Substitutions in an antibody Fv modelled against the RNase YbeY

The target was the rRNA maturation RNase YbeY from the Patescibacteria group, possibly a single domain of it: MAQINIPIFVESRYKVNRKKIKNAVEEVLVSQGVNSPSEVSIAIVGDRKMRSLSKKYKGEDKTRNVLSFSQTEGESIDNPEQILRLGDIVISYPVVIKEAARDEVLVDDKVNELVQHGLFHLLGVHHE

The starting design was an antibody Fv: VH: EVQLVESGGGLIQPGGSLRLSCVVSGFTIRFFRMSWIRQAPGKGLEWVSVITYSGKTNYADSVKGRFTISRDSSQNTLYLQMNSLRAEDTAVYYCAREYPDDAAWGQGTLVTVSS VL: DIQMTQSPSPLSASVGDRVTITCQASQDVSDYLNWYQQKPGKAPKLLIHDATDLQAGVPSRFSGSGSGTDFTFTISSLQPEDIATYYCQQTFSKNYTFGGGTKVEIK

Modelled complex:
């Protein structure tokens, strides 16, 4: 697997397992044959921030579990030094808590599920 | 192209067992929440069972203890083992990917439980 | 279990009519509410997830609204290809309860 940069931002009071998140990202990239040096950023936020982003970029004033923001910079393969920037995955921690309870799974498992789901969207893998 | 193909349905007597299979293509089953949903003839949709991303399973009360959902990631296949079948289990059984902002369904396989 | 009550059922309308289907949950399900379309002899198709979010490729004449216990599904101008049974589904609890369905027919 080529070098993968996974910056993780967590709003101050939320607790996540950063190593599990990085492993979850790597699992998807390996499964999808991503061989280029890559970057994907992950932000764990509250409902206020998520609602703001959903309104700004989707036009919907509501919270949601995950948003993905695709980047097109990595589409140029003529520059081999360029890191493939997949984009940003934003996850609402309060929604994670609610959905983990609903599904009767650990909070860290739900976080990893949503990270992997968001990453499939960034890679353009259709769920259809 | 995402495809889900169910098989294993048929006519069975009450008390019998069947194993349904759902072979998927166009996605890797390991990464997705997968469900069985059934529809009795002329009736509405009834959720039956789910296996989550992490492998946690859940069942409708009407099938608990008789049905078992499972998956085989190496064969990209979802299963429903149905034991102690009853007449009220007669339905078309659908395999579905029910991930939060996306769903894909198979065409279903008919299970008929009749004496 | 959370009970989902749909109305009307059945529903007859003319091409071009605005069609409204309601779904009432027996308890608060937030916005965890999906709408499915099932045409005769076909598998159900998800149209709307999380109460209001239209699936990709679904025509804009379909819409959903509501939160909590009261939800509305609307077809702004009924087309012949919209003949189907429509189901709401809550995903708030671990038992994903469907409504009883609303069969939409052309007069």
């Amino acid at each position: 697997m080529a070098q993968i940069n996974i910056p993780i931002f967590v709003e101050s009071r939320y607790k996540v397992n950063r190593k599990k998140i990085k492993n979850a990202v790597e699992e998807v990239l390996v499964s999808q044959g991503v061989n280029s040096p890559s970057e994907v950023s992950i932000a764990i936020v509250g409902d206020r921030k998520m609602r703001s982003l959903s309104k700004k970029y989707k036009g919907e004033d509501k919270t949601r579990n995950v948003l993905s923001f695709s980047q097109t910079e990595g589409e140029s393969i003529d520059n081999p030094e360029q890191i493939l920037r997949l984009g940003d995955i934003v996850i609402s921690y309060p929604v994670v808590i609610k959905e983990a309870a609903r599904d009767e799974v650990l909070v860290d498992d739900k976080v990893n599920e949503l990270v992997q789901h968001g990453l499939f969207h960034l890679l353009g893998v259709h769920h259809e | 192209e995402v495809q889900l193909v169910e098989s294993g349905g048929g006519l069975i007597q009450p008390g019998g067992s069947l194993r349904l299979s759902c072979v998927v293509s166009g996605f890797t089953i390991r990464f997705f929440r997968m469900s069985w949903i059934r529809q009795a003839p002329g009736k509405g949709l009834e959720w039956v069972s789910v296996i989550t991303y992490s492998g946690k399973t859940n069942y409708a009360d009407s099938v608990k203890g008789r049905f078992t959902i499972s998956r085989d990631s190496s064969q990209n296949t979802l299963y429903l083992q149905m034991n102690s079948l009853r007449a009220e289990d007669t339905a078309v059984y659908y395999c579905a990917r029910e991930y939060p902002d996306d769903a894909a369904w198979g065409q279903g396989t008919l299970v008929t439980v009749s004496s | 279990d959370i009970q989902m009550t749909q109305s009307p059922s059945p529903l007859s309308a003319s091409v071009g009519d605005r069609v409204t289907i309601t779904c009432q949950a027996s308890q608060d399900v937030s916005d965890y509410l999906n709408w499915y379309q099932q045409k005769p002899g076909k598998a159900p198709k998800l149209l709307i997830h999380d109460a209001t979010d239209l699936q990709a490729g679904v025509p804009s004449r379909f819409s959903g609204s509501g939160s909590g216990t009261d939800f509305t599904f609307t077809i702004s101008s009924l087309q012949p290809e919209d003949i189907a049974t429509y189901y709401c589904q809550q995903t708030f609890s671990k038992n994903y309860t469907f409504g009883g369905g609303t069969k939409v027919e052309i007069k």

The site comprised helical residues around target E27, K98 to D103 and D109 to H121, together with loops carrying K62, R64, E104, V105 and H126. Antibody positions are numbered sequentially along each chain. All structures and changes in binding described here were computed, and none was measured. Each candidate was compared with the reference, the best design up to that point, which was initially the starting Fv.

The first candidate changed F to Y at heavy-chain position 31, in CDR-H1, where the ring lay against target E27, V28, S31, Q116 and F120. Predicted affinity was essentially unchanged. Tyrosine kept E27, Q116 and F120 and hydrogen-bonded to E27, but lost V28 and S31, so gains and losses may have cancelled.

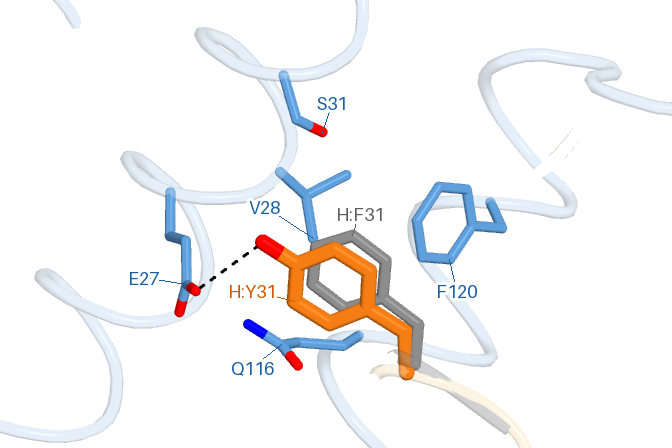
Heavy-chain F31Y with target E27, V28, S31, Q116 and F120, showing the old side chain in gray, the new one in orange and target residues in blue. Each close-up shows one of several predicted models, with close polar atoms joined by dashes; the text counts only contacts that most of the models share.

In CDR-H3, D to E at heavy-chain position 101 lengthened a side chain that hydrogen-bonded to target H117 and H121. The candidate was predicted to bind about as well as the reference. Glutamate kept H121, while heavy-chain D102 took over the bond to H117, and some light-chain contacts shifted. The loop apparently had more than one way to satisfy these histidines.

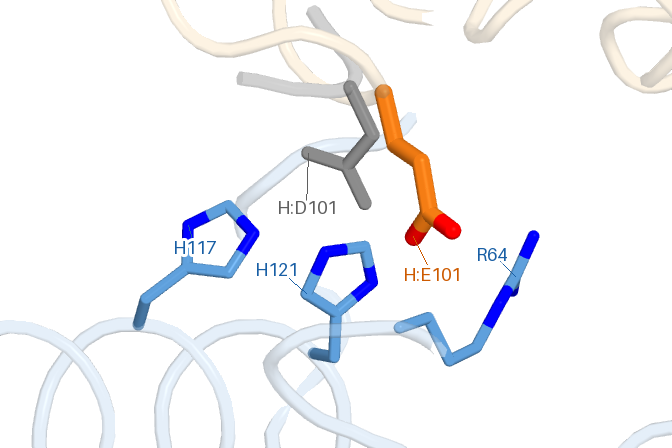
Heavy-chain D101E with target R64, H117 and H121.

The substitution of Y to F at heavy-chain position 99 removed the hydroxyl from a residue that hydrogen-bonded to target E113 and rested against E113 and H117. No real change in affinity was expected. Phenylalanine retained only H117, suggesting that the bond to E113 was dispensable.

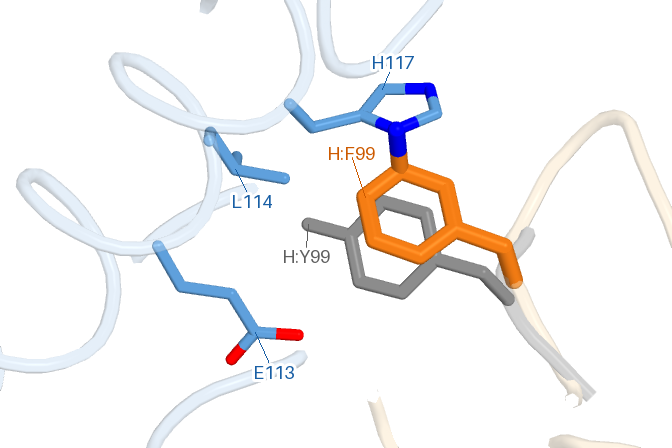
Heavy-chain Y99F with target E113, L114 and H117.

In CDR-L3, Y to G at light-chain position 96 deleted a ring that only grazed target R102 and D103. Predicted binding stayed level. Glycine made no lasting contact, and the ring had probably contributed little.

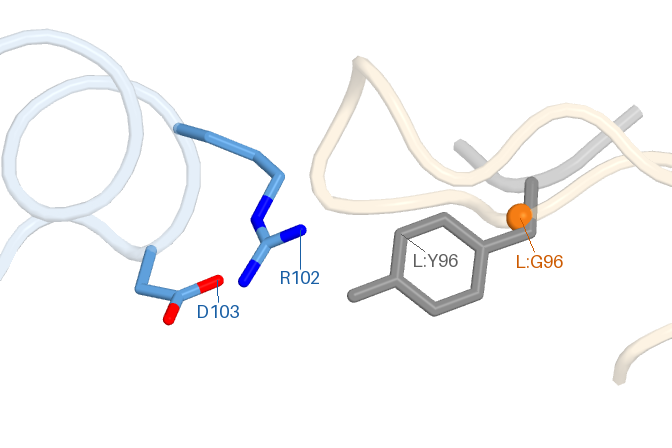
Light-chain Y96G with target R102 and D103.

Next came R to H at heavy-chain position 30, in CDR-H1, where arginine formed a salt bridge with target E27. Predicted affinity fell sharply, and the Fv could no longer be placed reliably on the target. Histidine is shorter and mostly uncharged at neutral pH, so it probably could not sustain the bridge.

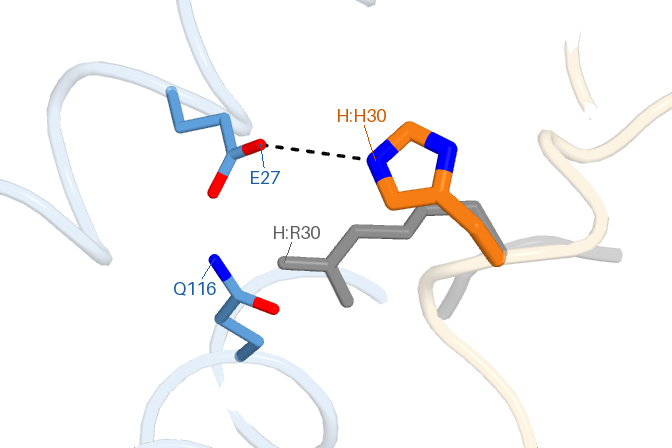
Heavy-chain R30H with target E27 and Q116.

In CDR-L2, D to G at light-chain position 53 removed a carboxylate that formed salt bridges with target K62 and R64 but also sat near the acidic E60. The predicted effect was negligible. Glycine merely brushed E60 and K62, and heavy-chain D101 lost its bond to target H117. Relief of repulsion may have offset the lost attractions.

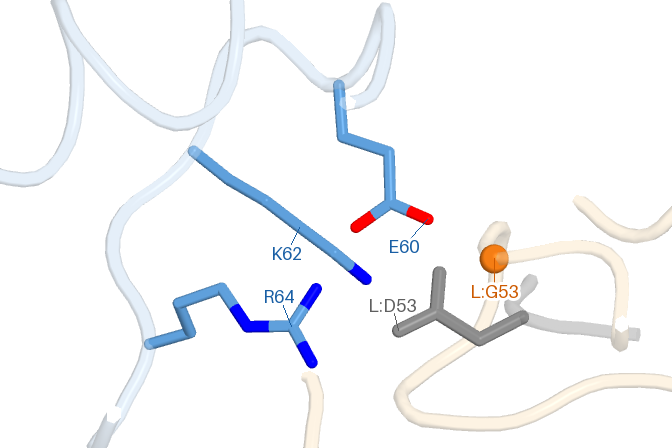
Light-chain D53G with target E60, K62 and R64.

Another candidate carried R to S at heavy-chain position 30, again replacing the partner of target E27. It was predicted to bind far worse and gave no dependable model of the complex. Serine and histidine both lack the reach and stable positive charge of arginine, which pointed to the salt bridge as an anchor.

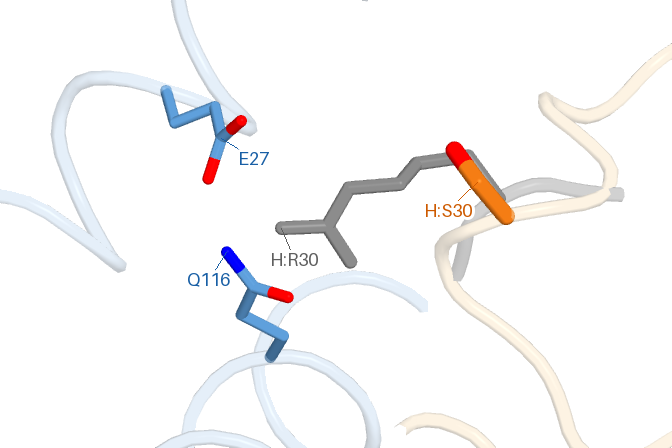
Heavy-chain R30S with target E27 and Q116.

With F to L at heavy-chain position 31, a branched aliphatic group replaced the ring lying among target E27, V28, S31, Q116 and F120. This was expected to reduce affinity greatly, and the binding mode became uncertain. Since tyrosine had been tolerated, the patch seemed to need a broad aromatic face, with hydrophobicity alone being insufficient.

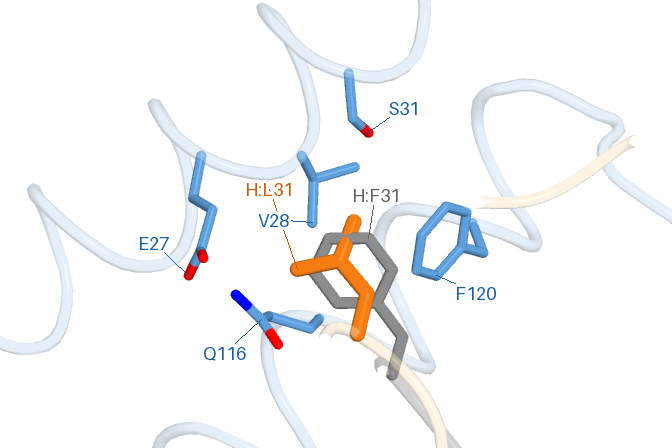
Heavy-chain F31L with target E27, V28, S31, Q116 and F120.

The substitution of Y to K at heavy-chain position 99 exchanged the ring beside target E113 and H117 for a flexible, positive side chain. It was predicted to diminish binding severely, and no trustworthy arrangement of the complex emerged. Although lysine might in principle pair with E113, the tolerance of phenylalanine suggested that a ring against H117 mattered more.

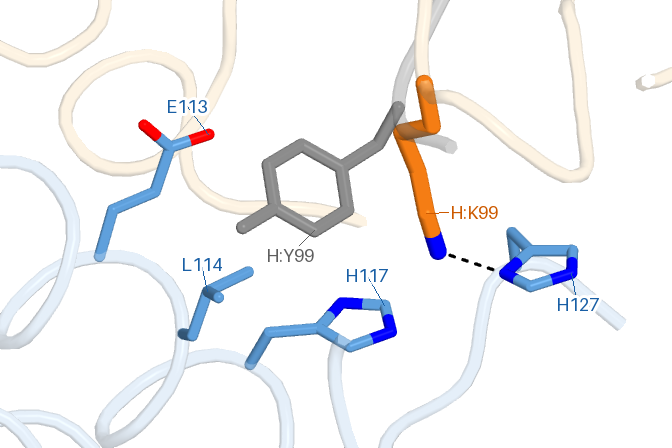
Heavy-chain Y99K with target E113, L114, H117 and H127.

In CDR-H1, T to P at heavy-chain position 28 altered a residue with no persistent target contact. The candidate was predicted to bind better and became the reference, the first substitution to be kept. Proline settled against target F120, and heavy-chain D102 gained contact with target H121. The proline ring probably added nonpolar contact and may also have stiffened the loop carrying R30 and F31.

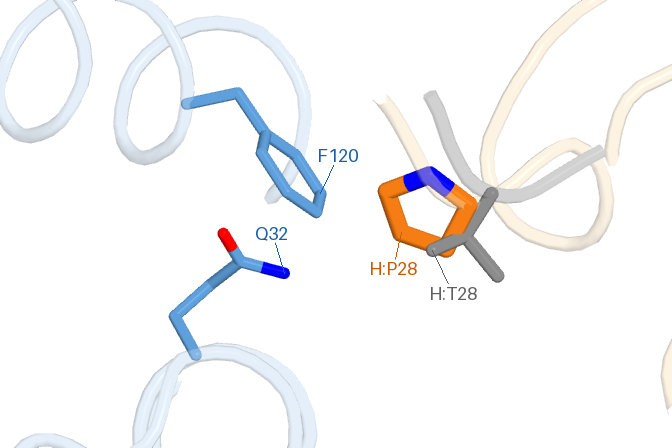
Heavy-chain T28P with target Q32 and F120.

On this background, Y to E at light-chain position 96 replaced a ring in marginal contact with target R102. Predicted affinity hardly moved, and the substitution was not kept. Despite its complementary charge, glutamate formed no steady contact with R102. As with glycine, the position appeared peripheral.

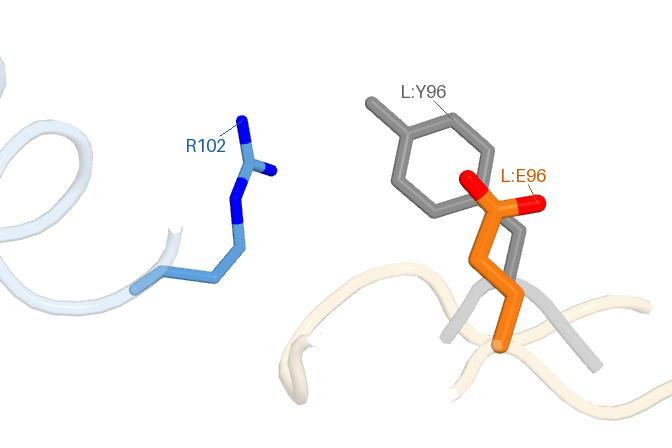
Light-chain Y96E with target R102.

In CDR-H2, S to V at heavy-chain position 54 changed a small polar residue that just reached target V105. This was expected to enhance affinity, and it joined P28 in the reference. Valine lay against target V105 and D109, while heavy-chain Y99 made close contact with target E113. The larger nonpolar group plausibly filled space that serine had left open.

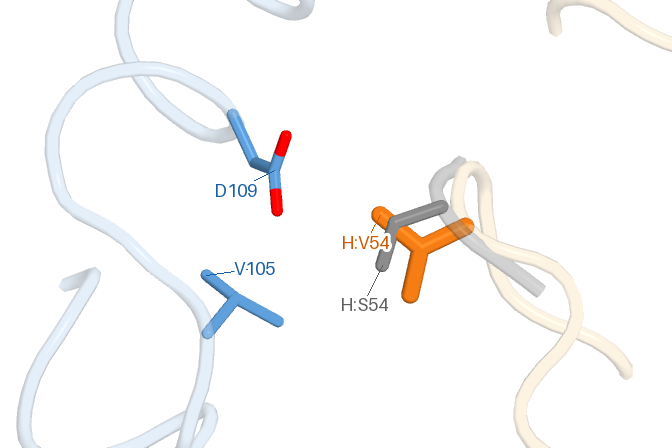
Heavy-chain S54V with target V105 and D109.

Nearby, T to N at heavy-chain position 52 replaced a residue that did not steadily touch the target. Predicted affinity rose, and this substitution was also carried forward. Asparagine itself only skimmed target D103 and V105. Heavy-chain K56 drew against target E104 and light-chain Y32 against target K98, whereas heavy-chain Y53 left target Q116 and heavy-chain V54 left target V105. The benefit may have come from repositioning the loop, but the contacts did not clearly explain it.

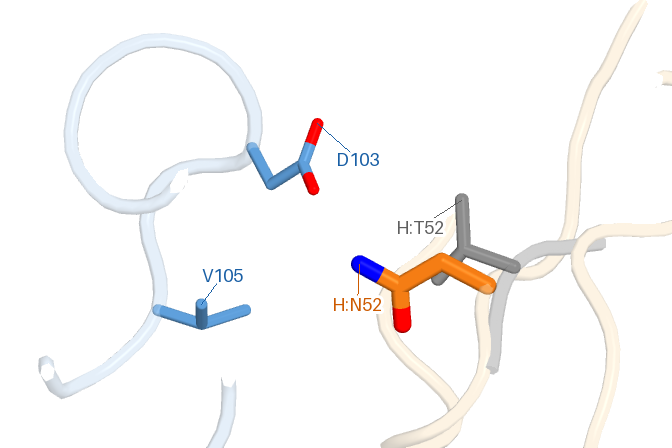
Heavy-chain T52N with target D103 and V105.

In CDR-L3, K to N at light-chain position 94 removed a lysine that lay against target E104 and formed a salt bridge with it. Binding was predicted to remain much the same, so the reference stood. Asparagine made only glancing contact with R102, D103 and E104. Heavy-chain K56 also paired with E104, perhaps making the light-chain bridge redundant.

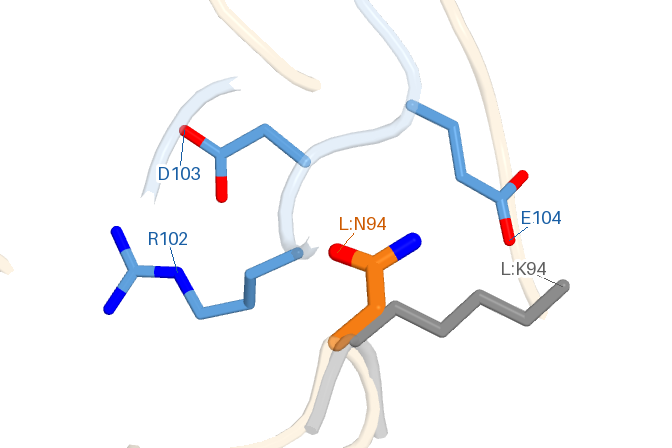
Light-chain K94N with target R102, D103 and E104.

The substitution of D to G at heavy-chain position 102 removed a CDR-H3 side chain resting on target H126. Expected affinity was again similar, and the aspartate was retained. Glycine had no stable contact and heavy-chain Y99 loosened from target E113, so neither contact seemed critical.

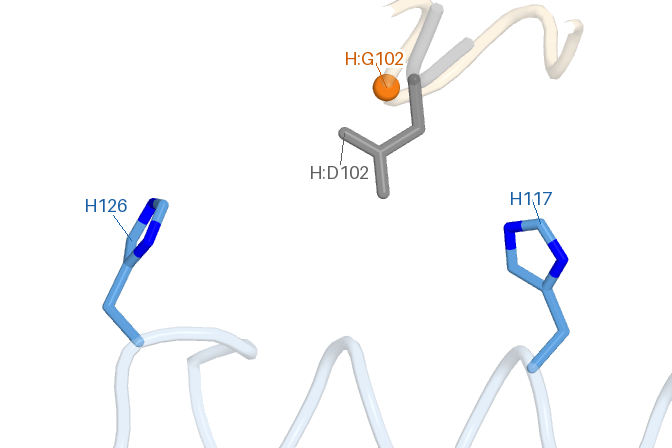
Heavy-chain D102G with target H117 and H126.

The best design overall combined heavy-chain T28P, S54V and T52N. It had a confidently modelled interface and was predicted to bind far better than the starting Fv.

Its sequence was: VH: EVQLVESGGGLIQPGGSLRLSCVVSGFPIRFFRMSWIRQAPGKGLEWVSVINYVGKTNYADSVKGRFTISRDSSQNTLYLQMNSLRAEDTAVYYCAREYPDDAAWGQGTLVTVSS VL: DIQMTQSPSPLSASVGDRVTITCQASQDVSDYLNWYQQKPGKAPKLLIHDATDLQAGVPSRFSGSGSGTDFTFTISSLQPEDIATYYCQQTFSKNYTFGGGTKVEIK

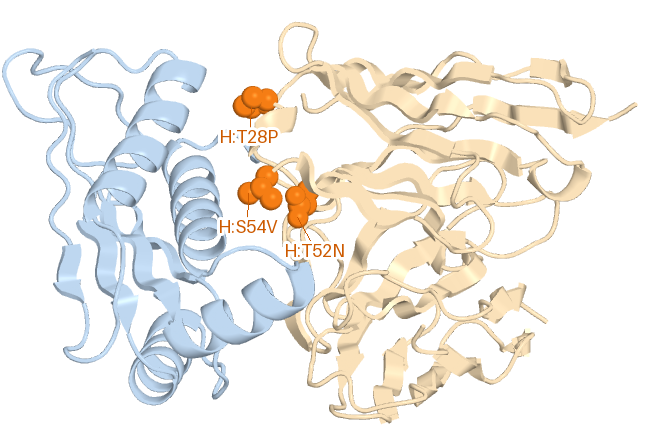
The final complex, with the target in pale blue, the binder in pale orange and side chains that differ from the start as orange spheres.

For this target, the predictions favored an interface carried by the heavy chain: a long, positive side chain at position 30 facing target E27, an aromatic ring at 31 against target Q116 and F120, and another at 99 against target H117. They also favored heavy-chain proline at 28 beside target F120, valine at 54 near target D109, and asparagine at 52, whose role seemed indirect. Heavy-chain positions 101 and 102 and light-chain positions 53, 94 and 96 tolerated the individual substitutions tried, without predicted gain. The changes to avoid, according to the predictions, were replacing heavy-chain R30 with a shorter, neutral residue and giving up the ring at heavy-chain 31 or 99.